# A nanobody against a HicB-like antitoxin domain protein

The starting design is a 126-residue nanobody modelled against a HicB-like antitoxin domain-containing protein from Megalodesulfovibrio gigas. Its CDR2 loop rests mainly on a target helix, while CDR3 lies along a neighbouring strand. All structures and outcomes here are computed rather than measured, with each change in binding reflecting how a structure prediction model rates that variant's interface.

Target sequence, possibly one domain of the protein: MELTIEFDREDDGRWIAEVPELPGVLVYGVTREEAEDRATALAFRVLAEQIEGGAIHSRQTKTVCFA

Starting nanobody: QVQLQESGGGLVMTGGSLRLSCAVSGRTDRINTSAWFRQAPGKEREFVSGMELLFGRTYSADSVKDRFTISRDKTKNTVYLQMNSLKPEDTAVYYCAARRAFAEDDPRDAKAYDYWGQGTQVTVSS

Folding the sequences together gives this model.
Amino acid sequence: MELTIEFDREDDGRWIAEVPELPGVLVYGVTREEAEDRATALAFRVLAEQIEGGAIHSRQTKTVCFA
Amino acid sequence: QVQLQESGGGLVMTGGSLRLSCAVSGRTDRINTSAWFRQAPGKEREFVSGMELLFGRTYSADSVKDRFTISRDKTKNTVYLQMNSLKPEDTAVYYCAARRAFAEDDPRDAKAYDYWGQGTQVTVSS
């Protein structure tokens, strides 16, 4: 499974990190690195919920790569 | 980016029901949390009910917990508030609110929301 982290800035200077392959994974950070870490962590939480809910199988996530 | 428009308000008798609608337009695929707030004349705006969409969590103020239900229709980009067993104390202007980003901040705080509708009046008569 390959995921992407996209970055942007809000008008107030906060960093945005988003994982477009996982709808709803969008977070703020004070720094780019913080936003990246929060998006990554949230992405794993979302994948865990999808596996538990039966939307995907665990074998679909044997390899997770961020580009 | 996101615009919200409430509808469905009106006059109803004590014990009655209403269903409020919040039409969501713009970048609707990027909304993480939707909520309803209300404000009675001379009072502060208060949280009513909210829905965090990423994990499917719902929240309600204790005063409405067993009477109001928040829901969403993804195909219509609409958020609903089903209000049952209405009381005169529920009389207020009801506002739809939305937040784009996921955050662990308290979803009951009005400051957590980036987008707001103009409000719809609900009046419950005795």

Numbering is sequential along each chain and follows no antibody scheme. Substitutions are always in the binder.

In CDR2, Leu54 sits against target Gly24, Leu42 and Val46, and Phe55 covers target Leu42, Arg45, Val46 and Glu49. In CDR3, Phe102 forms a backbone-to-backbone hydrogen bond with target Leu26 and also touches target Leu42. Binder Arg100 and Ala101 lean on target Leu26, with the alanine reaching target Tyr28 too.

Salt bridges join binder Arg30, in CDR1, to target Glu18, and binder Glu104 to target Arg45. That target arginine also has a like charge nearby in binder Arg57.

## Arg30 in CDR1 and Phe102 in CDR3

Round 1 tries R30S/S34A, and the predicted effect is strongly negative. Serine has neither the reach nor the charge to replace the arginine's salt bridge with target Glu18, while binder Ser34 has no stable target contact to lose. The model cannot place this variant with confidence, and either substitution could be responsible.

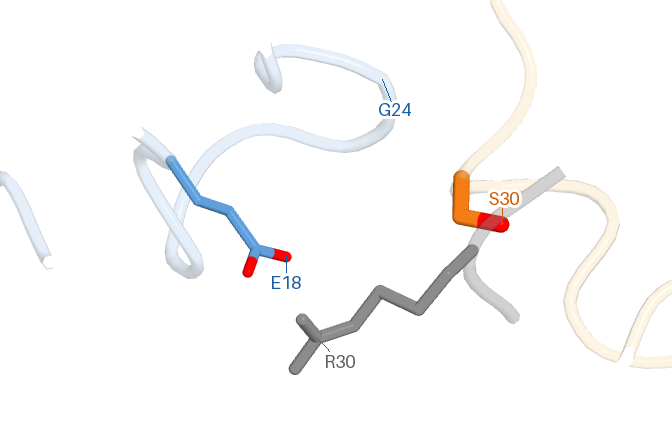
R30S near target Glu18 and Gly24, with the old side chain in gray, the new one in orange and target residues in blue. Dashes in these pictures mark polar contacts in a single prediction; the discussion ignores those that don't recur across predictions.

Round 2 makes F102V alone, which is expected to reduce affinity. No reliable pose emerges. Valine could in principle keep the backbone bond to target Leu26, so the likelier problem is that its short, branched side chain fills the space beside target Leu42 poorly.

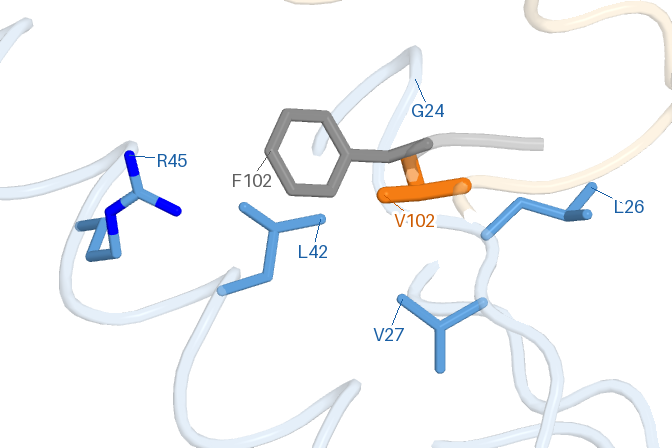
F102V with target Gly24, Leu26, Val27, Leu42 and Arg45.

With R30S/F102L in round 3, the nanobody is less likely to bind, by the model. It gives up both the charge facing target Glu18 and the ring against target Leu42, and its placement is uncertain. The penalty is smaller than in round 1, hinting that S34A contributes there.

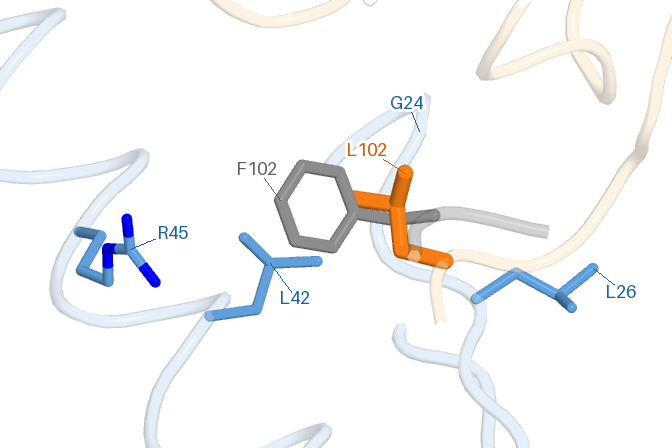
F102L beside target Leu26, Leu42 and Arg45.

Round 4, R30N/F102N, is predicted to be severely damaging. There is no dependable pose to inspect, but a neutral amide cannot form the salt bridge to target Glu18 and is probably a poor partner for hydrophobic target Leu42. The starting design remains the best design so far.

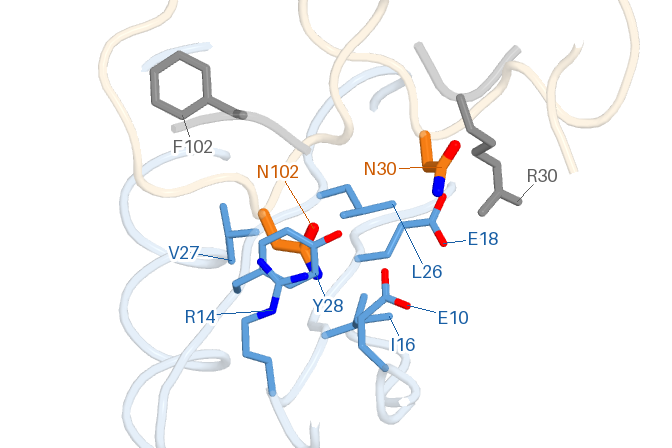
R30N and F102N laid onto the earlier design's pose, with target residues including Glu18, Leu26 and Tyr28.

## The CDR1 and CDR3 loops beside the target strands

Round 5 introduces I31V/A112L, and the predicted effect is positive. Neither the CDR1 position nor the CDR3 position holds a steady target contact before or after. However, binder Asn32 now rests against target Gly24 and hydrogen bonds to its backbone, suggesting a shift in how the loops sit. The two substitutions cannot be credited separately, and both are carried forward.

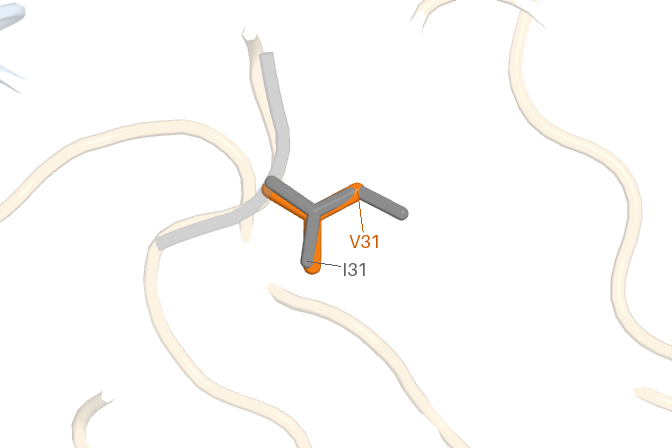
I31V, with no target residue close enough to draw.

In round 6, R30Y/F102W is predicted to be deleterious. Tryptophan keeps the backbone bond to target Leu26 and touches target Arg45 as well as Leu42. Tyrosine, though, loses the arginine's contacts with target Glu18 and Leu26, and a salt bridge that the best design so far makes between binder Arg100 and target Glu10 disappears. Those losses may explain the result, leaving the merit of tryptophan alone unknown.

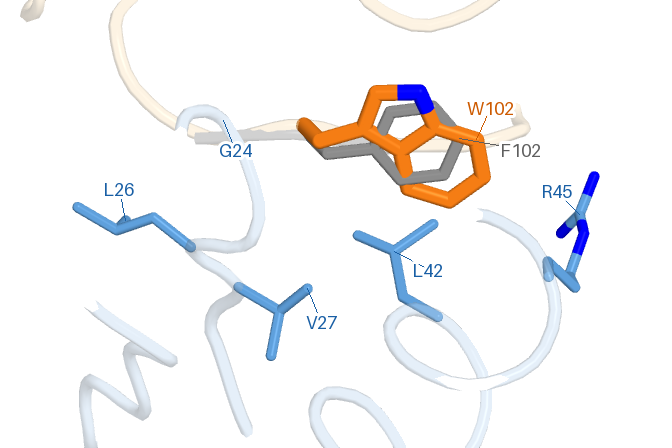
F102W among target Leu26, Val27, Leu42 and Arg45.

Round 7 tests R99S, which is predicted to be neutral. Neither side chain at this CDR3 position engages the target consistently. Elsewhere, binder Asp105 gains a salt bridge to target Arg38, binder Lys111 a backbone hydrogen bond to target Arg14, and binder Leu112 a contact with target Tyr28, while binder Asn32 loses its hydrogen bond. New contacts need not add up to a better interface, and R99S is not kept.

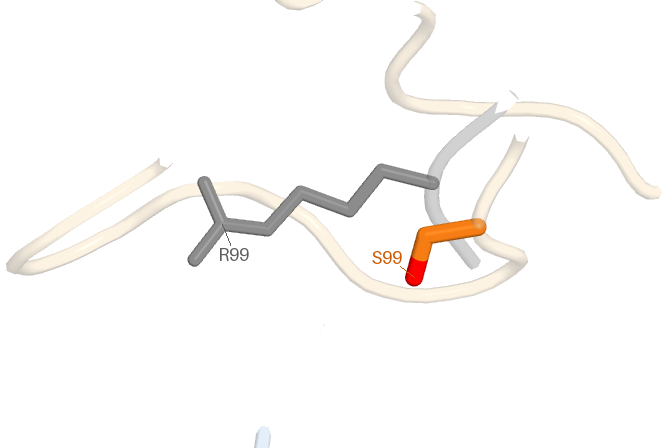
R99S, with no target residue within drawing range.

## The target helix and the edges of the interface

F55V, in round 8, is expected to reduce affinity sharply. The original CDR2 ring spans target Leu42, Arg45, Val46 and Glu49, and the valine variant has no trustworthy pose. Arginine and glutamate have nonpolar stems that can extend a hydrophobic patch, and valine is probably too small to cover such a broad surface.

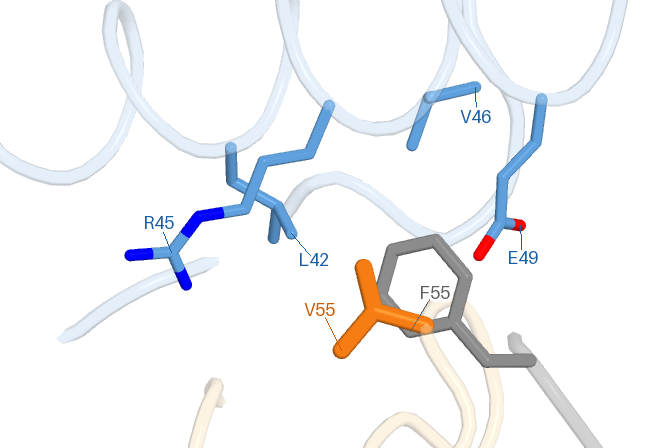
F55V facing target Leu42, Arg45, Val46 and Glu49.

Round 9 makes D114E in CDR3, and the predicted effect is negative. Aspartate only grazes target Tyr28, whereas glutamate brings its negative charge close to target Glu10. Repulsion is a plausible cause: even a conservative substitution can move a charge into less suitable surroundings.

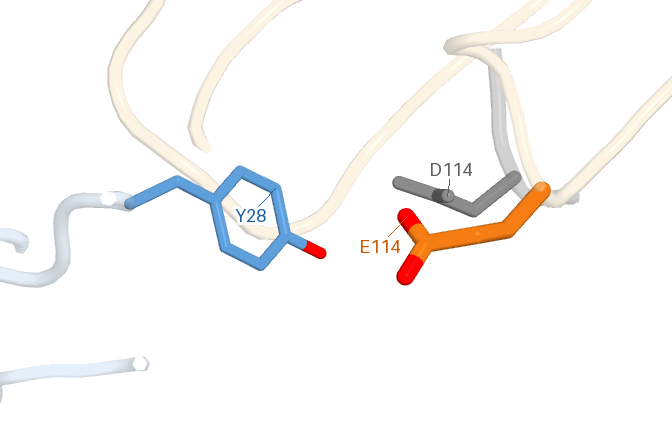
D114E next to target Tyr28.

Round 10 combines R30S/F102V, leaving the nanobody far less likely to bind, by the model. The side chains that meet target Glu18 and Leu42 both shrink, and no convincing pose remains. The drop exceeds that of F102V alone, although the parent design has also changed since round 2.

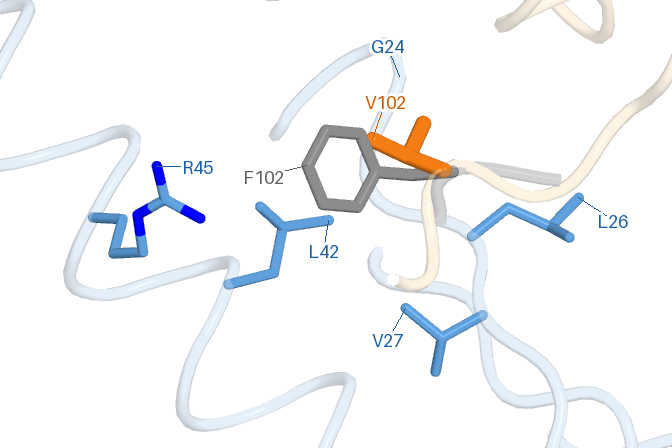
F102V shown with target Leu26, Val27, Leu42 and Arg45.

In round 11, the CDR1 pair D29L/N32V is predicted to be damaging. Leucine removes a like charge near target Glu18 but finds no lasting contact. Valine still touches target Gly24, yet its side chain cannot donate asparagine's hydrogen bond.

Further away, binder Ala101 gains contact with target Val27, but binder Arg100 loses its salt bridge to target Glu10. Like charges also approach each other, binder Arg99 near target Arg14 and binder Asp114 near target Glu10. The polar costs seem to outweigh the gains.

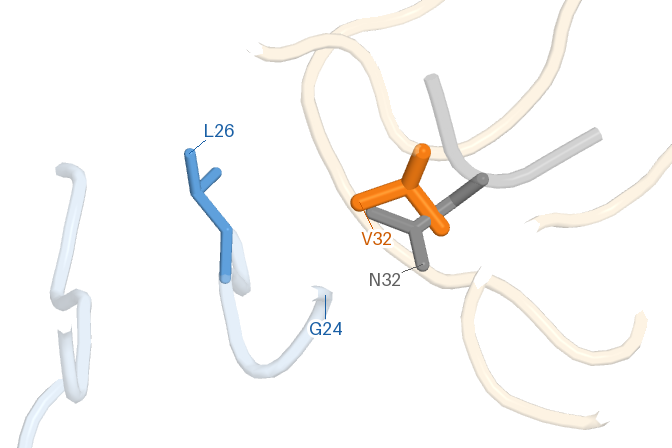
N32V beside target Gly24 and Leu26.

For round 12, F55S/F102V, the predicted effect is strongly negative. Both rings that meet target Leu42 are gone, and the model settles on no clear placement. A small, polar serine presumably leaves much of the helix patch uncovered.

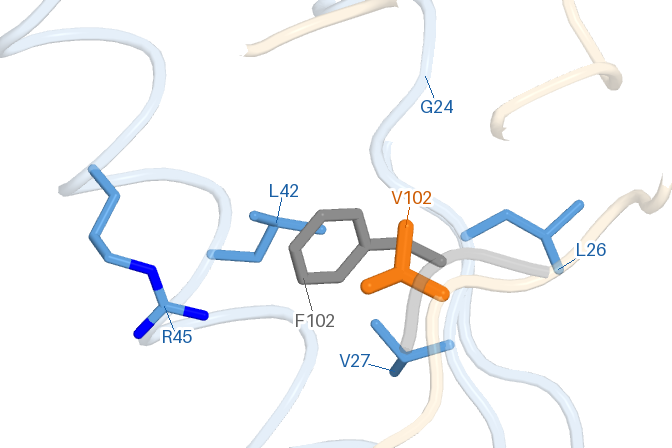
F102V near target Gly24, Leu26, Leu42 and Arg45.

## Along CDR3

Round 13 tries R100F/F102N, which is predicted to be highly deleterious. Binder Arg100 had paired with target Glu10 and lain against target Leu26, and phenylalanine cannot supply that charge. The new pose is uncertain, but a ring at position 100 apparently does not make up for removing the one at 102.

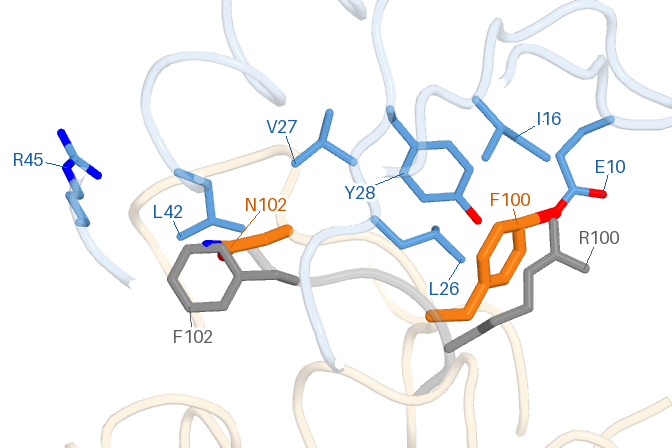
R100F and F102N with target residues including Glu10, Leu26, Tyr28 and Leu42.

Round 14 makes P107I, and it is expected to enhance affinity. Neither proline nor isoleucine steadily touches the target, so the effect is probably indirect, perhaps through releasing proline's restraint on the CDR3 backbone. Binder Arg99 now meets target Tyr28, binder Ala101 meets target Val27, and the backbone of binder Leu112 hydrogen bonds to target Arg14.

Meanwhile, CDR1 loses the Arg30 salt bridge to target Glu18 and the Asn32 contacts with target Gly24, so those interactions appear dispensable in this arrangement. P107I joins I31V/A112L in the best design so far.

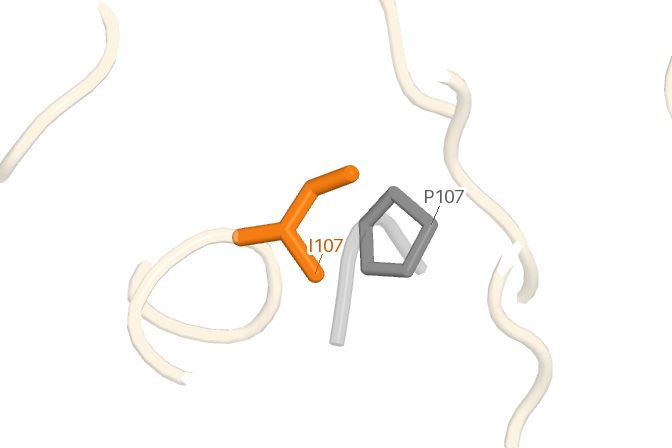
P107I, with no target residue near enough to show.

## CDR2 and CDR3 around target Leu42

Round 15, F55P/F102L, is predicted to be very damaging. Both aromatic contacts with target Leu42 are replaced, and the variant cannot be placed reliably. Proline offers little surface to the helix and may also distort CDR2, though its share of the loss is not isolated.

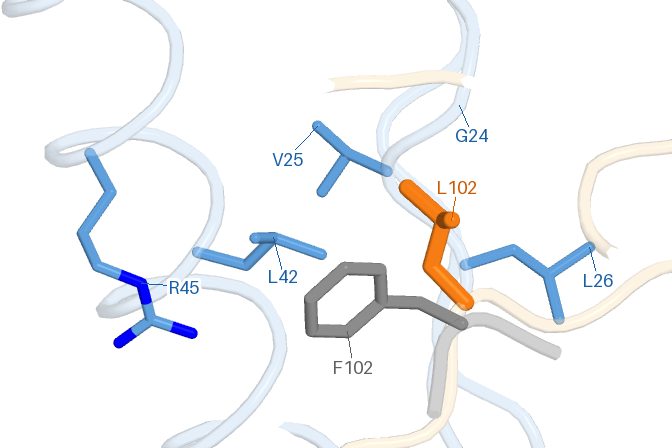
F102L with target Gly24, Val25, Leu26, Leu42 and Arg45.

Round 16 applies F55V to the design that now includes P107I, and the nanobody is much less likely to bind, by the model. As in round 8, removing the ring from the target helix leaves no credible pose. Seeing this from a single substitution in two backgrounds is good evidence that the model depends on binder Phe55.

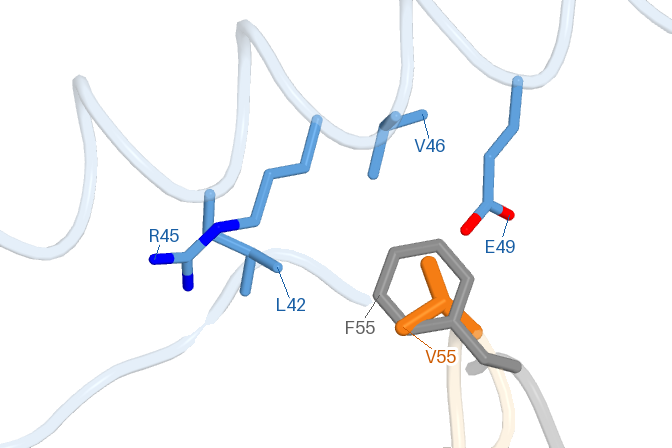
F55V beside target Leu42, Arg45, Val46 and Glu49.

In round 17, F102V/L112V is expected to reduce affinity greatly. Binder Leu112 had both rested against target Arg14 and bonded to it through the backbone. Valine might disturb that arrangement on top of the loss of the binder's Phe102 ring, but the predicted complex is too uncertain to confirm it.

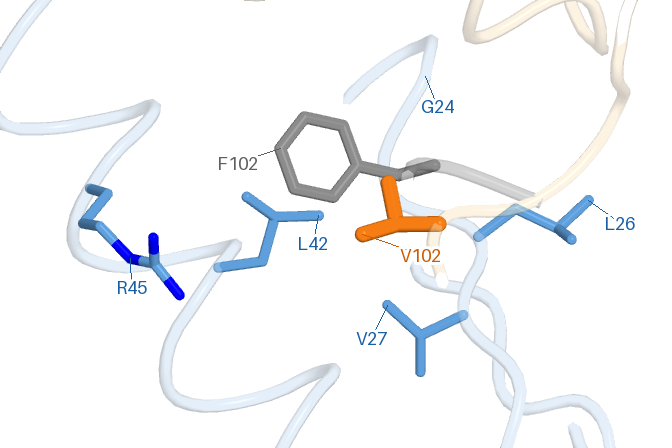
F102V alongside target Leu26, Val27, Leu42 and Arg45.

Round 18 pairs L54F/K111L, with a strongly negative predicted effect. Binder Leu54 fits against target Gly24, Leu42 and Val46, whereas binder Lys111 has no regular target partner. Crowding by the larger ring is a reasonable guess, although there is no firm pose and an effect of K111L on CDR3 cannot be excluded.

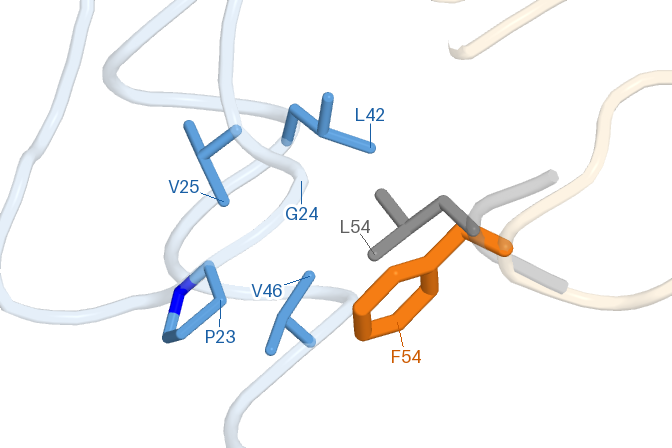
L54F with target Pro23, Gly24, Val25, Leu42 and Val46.

Round 19 pairs L53F/A110E, which is predicted to be advantageous. Position 53 in CDR2 and position 110 in CDR3 lack steady target contacts both before and after, so the contacts do not explain the gain. Both substitutions are kept.

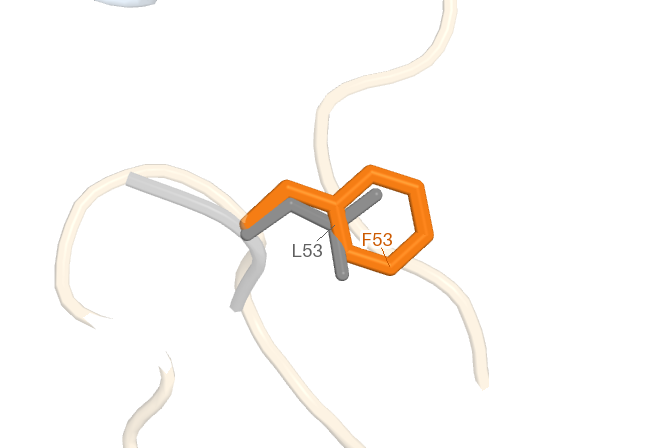
L53F, with no target residue close enough to appear.

## The whole interface

The best design overall carries I31V/L53F/P107I/A110E/A112L. By the model, it is far more likely to bind than the starting design, and its interface is predicted with moderate confidence.

Final nanobody: QVQLQESGGGLVMTGGSLRLSCAVSGRTDRVNTSAWFRQAPGKEREFVSGMEFLFGRTYSADSVKDRFTISRDKTKNTVYLQMNSLKPEDTAVYYCAARRAFAEDDIRDEKLYDYWGQGTQVTVSS

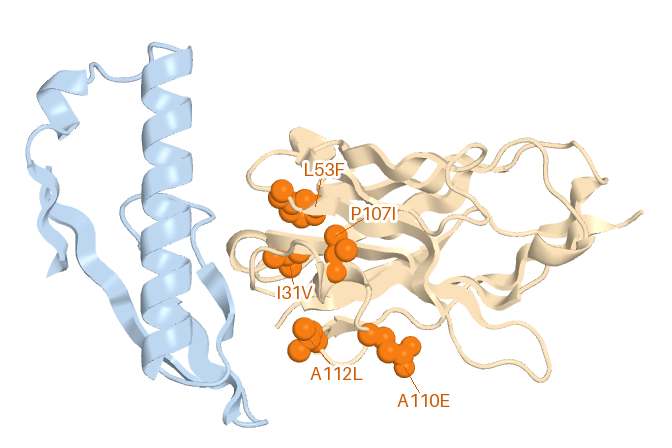
The final complex, with the target in pale blue, the binder in pale orange and side chains that differ from the start as orange spheres.

The predictions favor a binder that covers the target helix around Leu42 and Val46 with hydrophobic side chains: leucine at binder position 54 and phenylalanine at 55 and 102. The evidence is firmest for the two rings, since replacing either with valine alone is unfavorable. Along the target strand, the favored design keeps the backbone bond from binder Phe102 to target Leu26, with the small binder Ala101 lying against target Leu26, Val27 and Tyr28.

Around that core, the model favors mostly complementary charges. Binder Arg100 ends up paired with target Asp8, binder Glu104 with target Arg45, and binder Asp114 with target Arg14. That aspartate also hydrogen bonds to target Tyr28 but remains near target Glu10, and the longer glutamate is disfavored where tried.

The predictions argue against smaller or polar side chains at binder positions 55 and 102 and, less certainly, against extra bulk at 54. They favor preserving this core while varying nearby loop positions, since every retained substitution falls at a position that had no steady target contact when it was made.